Client: Which surface of Glutaredoxin 1 does this 69-residue minibinder cover?

Target sequence: MKAEIYSKTNCPFCDRAKMRLAQHNPKILMLDKDFTREEFFQKFPNAKTFPQIIINNEHIGTYNQLEQWLAFNNPDEDF

Starting binder: SMARELREIAAEHLAKALEDDDVDVDDFDANLNDFENSPSPRTRRAVREIRRLIRIVRIIRRILRRLRQ

Computed backbone of the complex, before any changes:
Amino acid sequence: MKAEIYSKTNCPFCDRAKMRLAQHNPKILMLDKDFTREEFFQKFPNAKTFPQIIINNEHIGTYNQLEQWLAFNNPDEDF
Amino acid sequence: SMARELREIAAEHLAKALEDDDVDVDDFDANLNDFENSPSPRTRRAVREIRRLIRIVRIIRRILRRLRQ
Repeated sequence: MKAEIYSKTNCPFCDRAKMRLAQHNPKILMLDKDFTREEFFQKFPNAKTFPQIIINNEHIGTYNQLEQWLAFNNPDEDF
Repeated sequence: SMARELREIAAEHLAKALEDDDVDVDDFDANLNDFENSPSPRTRRAVREIRRLIRIVRIIRRILRRLRQ
């Protein structure tokens, strides 16, 4: 599973997303280090918040959508 | 539960916001939009309570800024 997290500092939902995806070695991108706010809005024009999560090249959404995606797909239960 | 998790996150984050003006309360508030229409009544109630707390935190931060000037 390929996972990318568009994150920033002082972001509790970003921290929770990182924890939920930790076993999948997600690529963590940080605002003002890896991308600008303008690049963020160009990539995610409807996004209002952090984090924004991409799984297998599909934009899933924010932390709540990640929890829903994980519940539906059950990747952790494949052990 | 999600309601308990939201309360825990809010308690920690808003306490930090009272200590540090750089803590982003607006992004946290916007993230609550994803939960306000939750099918869980407990989660919806938690969101309402957290939003009341956010309003109080914003007021306190304004007062603290003025006292530091």

Consultant: It covers a hydrophobic patch, the target's helical Pro12 and Phe13, and a largely polar rim. From the binder's first helix, Leu6, Ile9 and His13 rest on the patch, while Glu5 forms a salt bridge with target Arg16. From its second helix, Phe28 and Phe35 join the packing, Asp27 and Asn31 hydrogen-bond to the backbone of target Phe50, and Asp34 reaches target Thr62 and Asn64. The binder's Asp27 and loop residue Asp24 both pair with target Lys8. All structures and effects on binding here come from computation, not experiment.

Client: What does the replacement F35Y do in the binder's second helix?

Consultant: Predicted affinity rises sharply, and this variant becomes the baseline. Tyrosine lies against target Phe13 and Asn64, as phenylalanine does. Binder Asp27 gains packing with target Phe50 but loses its salt bridge, and binder Asp34 loses a backbone hydrogen bond to target Asn64. A hydroxyl may suit the patch's polar edge, though the contacts don't explain so large a gain.

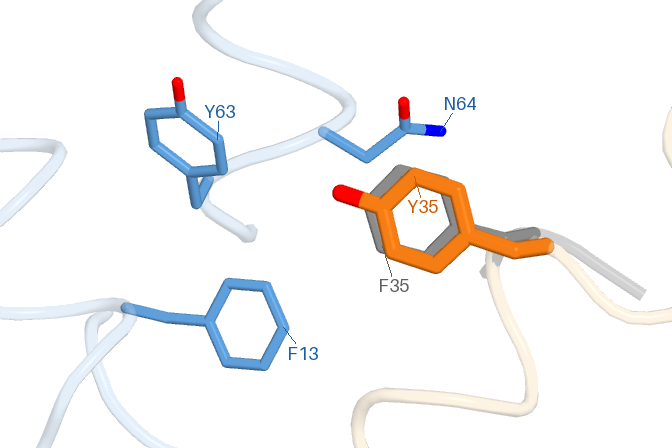
F35Y beside target Phe13, Tyr63 and Asn64, with the old side chain gray, the new one orange and target residues blue. Throughout, dashed lines are the polar contacts of just the one model drawn; the text counts only contacts that most of the models share.

Client: How about E5L, D20E, N31D and D34E together?

Consultant: That variant is predicted to bind far worse. In the binder, Leu5 cannot keep the salt bridge to target Arg16, Asp31 hydrogen-bonds to target Thr49 instead of the Phe50 backbone, and Glu34 loses the bond to target Thr62. Several polar links go at once, so no single replacement takes the blame.

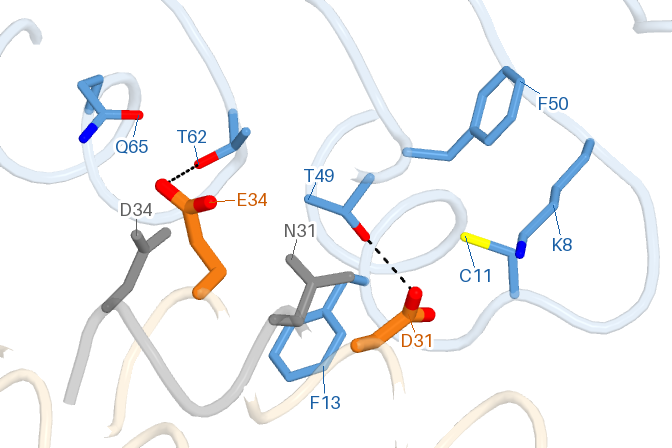
N31D and D34E near target Phe13, Thr49, Phe50 and Thr62.

Client: And D27E, in the second helix?

Consultant: It comes out behind in the prediction. Binder Glu27 keeps the hydrogen bond to the target's Phe50 backbone, and adds a salt bridge with target Lys8 and packing against Thr49. Those contacts don't account for the decline; perhaps the longer side chain fits this spot less comfortably.

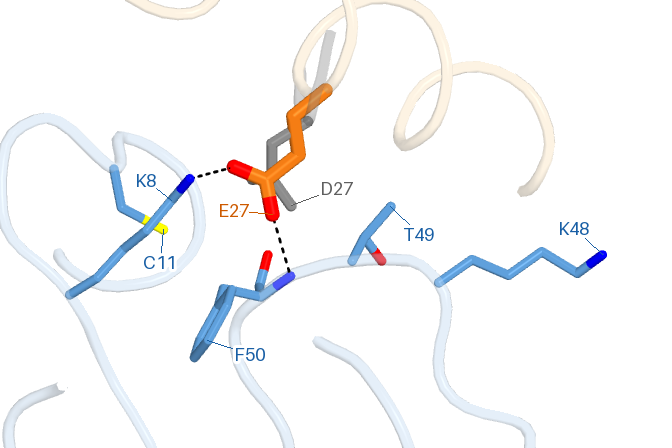
D27E among target Lys8, Thr49 and Phe50.

Client: What happens with M2A, D24N, A30K and N31D?

Consultant: Predicted affinity falls steeply. Neutral Asn24 in the binder gives up the salt bridge to target Lys8, and binder positions 27 and 31 both lose their bonds to the target's Phe50 backbone. Aspartate lacks asparagine's hydrogen-bond donor, which may matter at 31, although this variant doesn't isolate it.

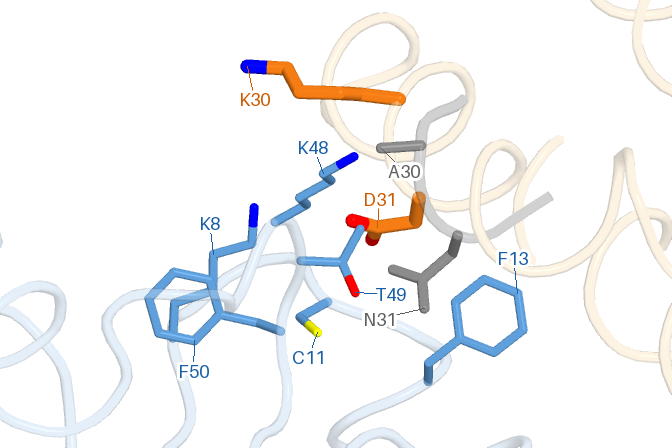
N31D and A30K near target Phe13, Lys48, Thr49 and Phe50.

Client: What about N31V alone?

Consultant: By the model, it is much less likely to bind. Binder Val31 still touches target Phe13 and Thr49, but its side chain cannot hydrogen-bond to the Phe50 backbone. Binder Asp27 loses its bond there too, suggesting that Asn31 helps hold its neighbor in place.

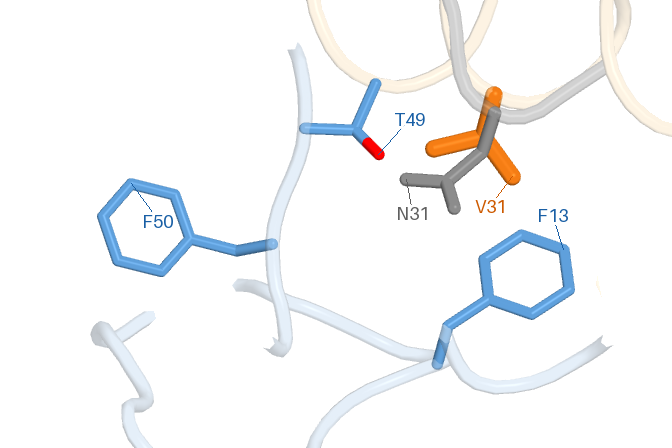
N31V with target Phe13, Thr49 and Phe50.

Client: How does D27R fare?

Consultant: It is predicted to be very harmful. No reliable bound arrangement emerges, so the new contacts are unknown. In the baseline, binder Asp27 sits against target Lys8 and Phe50, where a long, positive arginine could bring both crowding and repulsion.

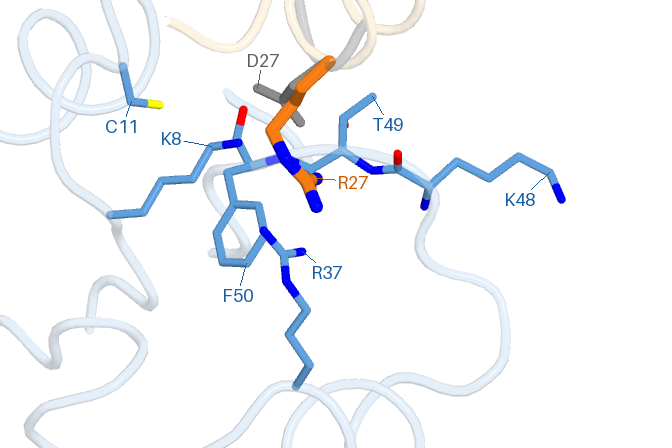
D27R laid onto the baseline's pose, near target Lys8, Arg37, Lys48 and Phe50.

Client: And A30V, one turn along that helix?

Consultant: This variant comes out far behind in the prediction. Binder Ala30 only grazes target Lys48 and Thr49, whereas valine presses against both, and binder Asp27 loses its packing with target Phe50 while gaining other polar contacts. The cause is unclear, but valine's branched shape is less favorable in helices and may crowd this target loop.

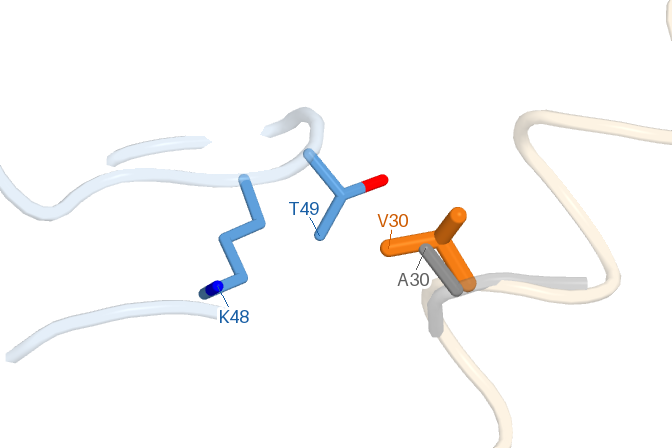
A30V facing target Lys48 and Thr49.

Client: Suppose E5Y, I9W, H13I and Y35L come together?

Consultant: Predicted binding is far worse, and the model cannot place the binder with confidence. All four original side chains contact the target's Pro12, Phe13 or Arg16. Reshaping so much of that face while removing a salt bridge plausibly spoils the fit.

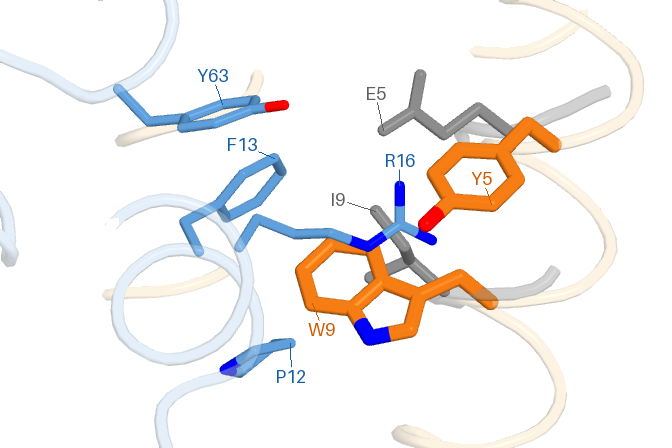
I9W and E5Y superimposed on the baseline's pose, with target Pro12, Phe13, Arg16 and Tyr63.

Client: What of H13F, V23F, D27K and D34P?

Consultant: The model makes this variant much less likely to bind, and leaves its position uncertain. Binder Lys27 would put a positive charge beside target Lys8, while binder Pro34 would remove the bond to target Thr62 and could distort the binder's second helix. Either might contribute.

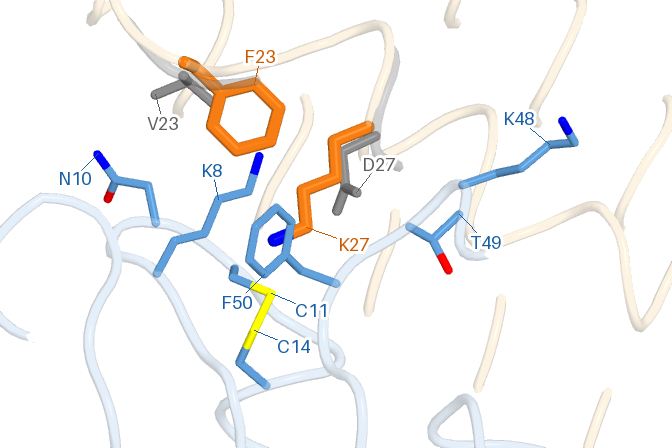
D27K and V23F laid onto the baseline's pose, near target Lys8, Asn10 and Phe50.

Client: How do I9M, D20E, V23I and Y35F work out?

Consultant: They come out ahead in the prediction, and all four enter the baseline. Binder Met9 covers target Pro12, Phe13 and Arg16, as isoleucine does. In the binder's loop, Ile23 packs against target Asn10, which valine only brushes, while Glu20 makes no lasting contact. Binder Phe35 keeps the ring's partners. Methionine's flexibility or isoleucine's extra reach may help, but their shares can't be separated.

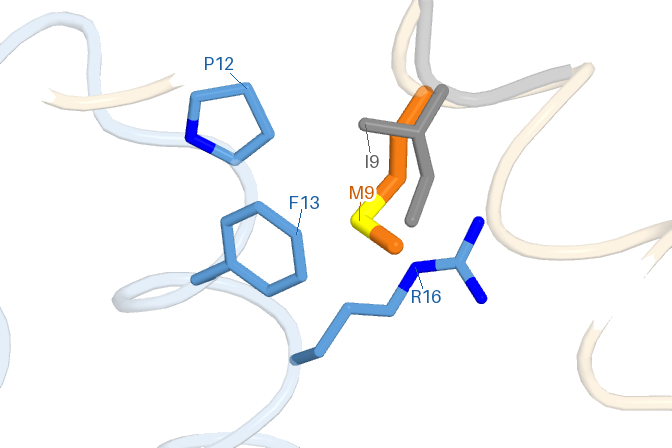
I9M against target Pro12, Phe13 and Arg16.

Client: On this new baseline, what do M9Q, D22G, I23L and D34Y do?

Consultant: That variant is predicted to bind far worse, with no dependable placement, and is not carried forward. Binder Gln9 would bring a polar group to the hydrophobic patch, and bulky Tyr34 would replace the binder aspartate that bonds to target Thr62. Both are only possible explanations.

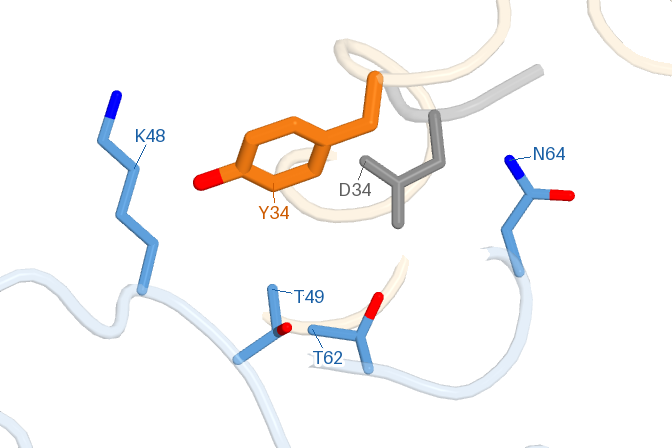
D34Y laid onto the baseline's pose, near target Lys48, Thr49, Thr62 and Asn64.

Client: And how does F35Y compare, from that same baseline?

Consultant: Predicted affinity rises, so binder Tyr35 is carried forward. The ring again meets target Phe13 and Asn64, binder Asp27 regains packing with target Phe50, and binder Asp34 loses its backbone bond to target Asn64. Tyrosine is favored in both settings, which suggests that the variant introducing Met9 and Ile23 advances despite its phenylalanine at 35.

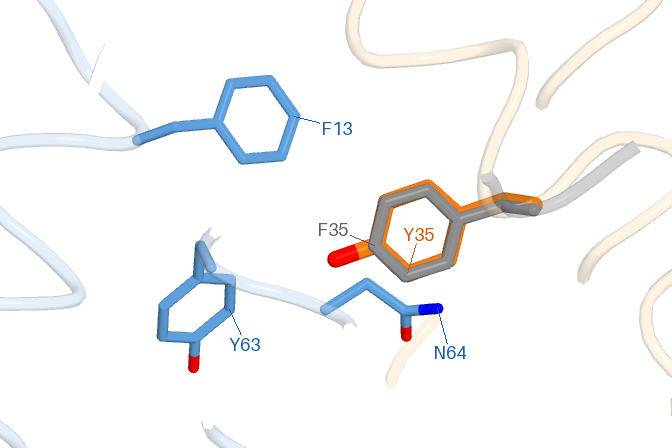
F35Y beside target Phe13, Tyr63 and Asn64.

Client: And L6M, in the first helix?

Consultant: It is predicted to be harmless, with no real gain, so the baseline keeps leucine. Binder Leu6 touches target Phe13, whereas Met6 finds no stable partner. That particular contact seems to contribute little.

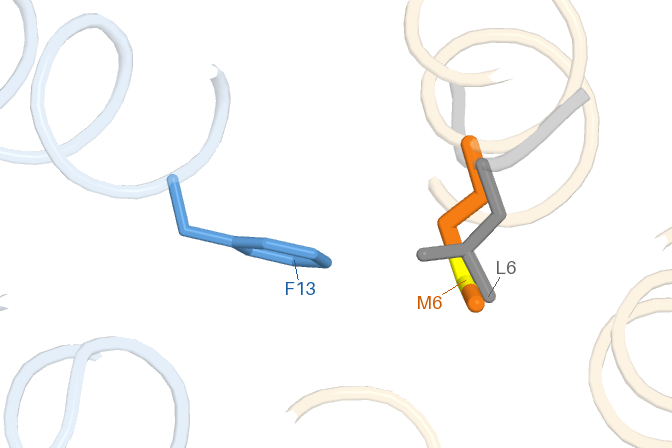
L6M near target Phe13.

Client: What follows from E5W?

Consultant: The variant is predicted to bind worse. Binder Trp5 spreads over target Phe13, Arg16 and Tyr63, but the salt bridge to Arg16 disappears, as does binder Met9's contact with that arginine. The extra packing apparently doesn't repay those losses.

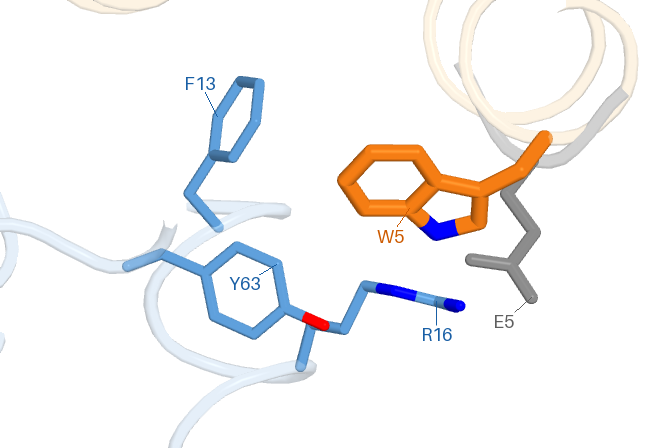
E5W among target Phe13, Arg16 and Tyr63.

Client: How about M9I, K16S, D27S and D34H?

Consultant: Together they are predicted to be very harmful. The binder shifts on the target. Its Ile9 keeps methionine's partners, but its Ser27 only skims target Lys8 and loses the Phe50 bond, and its His34 hydrogen-bonds to target Thr49 rather than Thr62. Binder Ile23 also leaves target Asn10. A loosened second helix is a plausible cause.

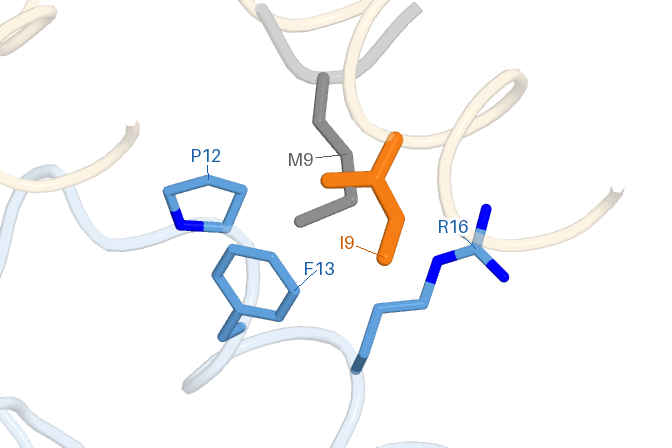
M9I with target Pro12, Phe13 and Arg16.

Client: And N31M?

Consultant: Predicted affinity falls a long way. Binder Met31 touches target Phe13, Thr49 and now Thr62, yet neither it nor binder Asp27 bonds to the target's Phe50 backbone. As with valine, hydrophobic contact seems a poor substitute for asparagine's amide.

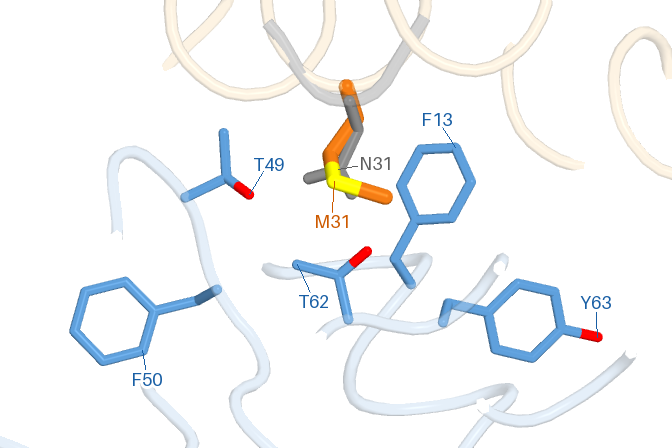
N31M near target Phe13, Thr49, Phe50 and Thr62.

Client: Which design is best overall?

Consultant: The one carrying I9M, D20E, V23I and F35Y, which is predicted to bind far better than the start and has a confidently modelled interface.

Final binder: SMARELREMAAEHLAKALEEDDIDVDDFDANLNDYENSPSPRTRRAVREIRRLIRIVRIIRRILRRLRQ

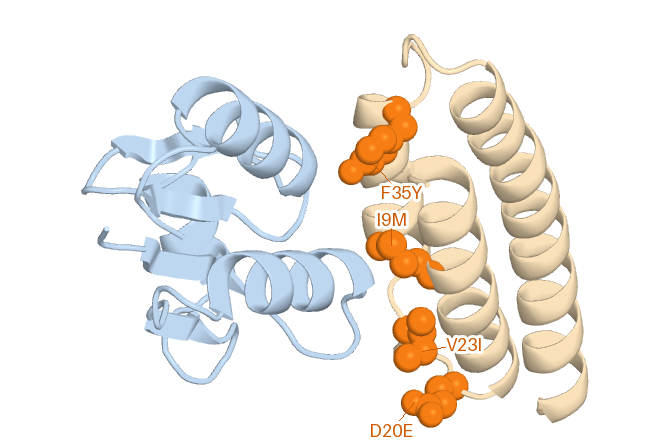
The final complex, with the target pale blue, the binder pale orange and the side chains changed from the start as orange spheres.

Client: So what does this target want from a binder?

Consultant: The predictions favor hydrophobic cover for target Pro12 and Phe13, here from binder Met9, Phe28 and an aromatic ring at 35, preferably tyrosine. They also favor short polar side chains, binder Asp27 and Asn31, bonded to the target's Phe50 backbone. Around these, binder Glu5 and Asp24 pair with target Arg16 and Lys8, binder Asp34 bonds to target Thr62, and binder Ile23 meets target Asn10, though of those four only Glu5 is tested alone.

They disfavor longer or positive side chains at binder position 27, hydrophobic ones at 31, valine in place of the small Ala30, and giving up the charge at 5. Added contact area does not by itself raise predicted affinity.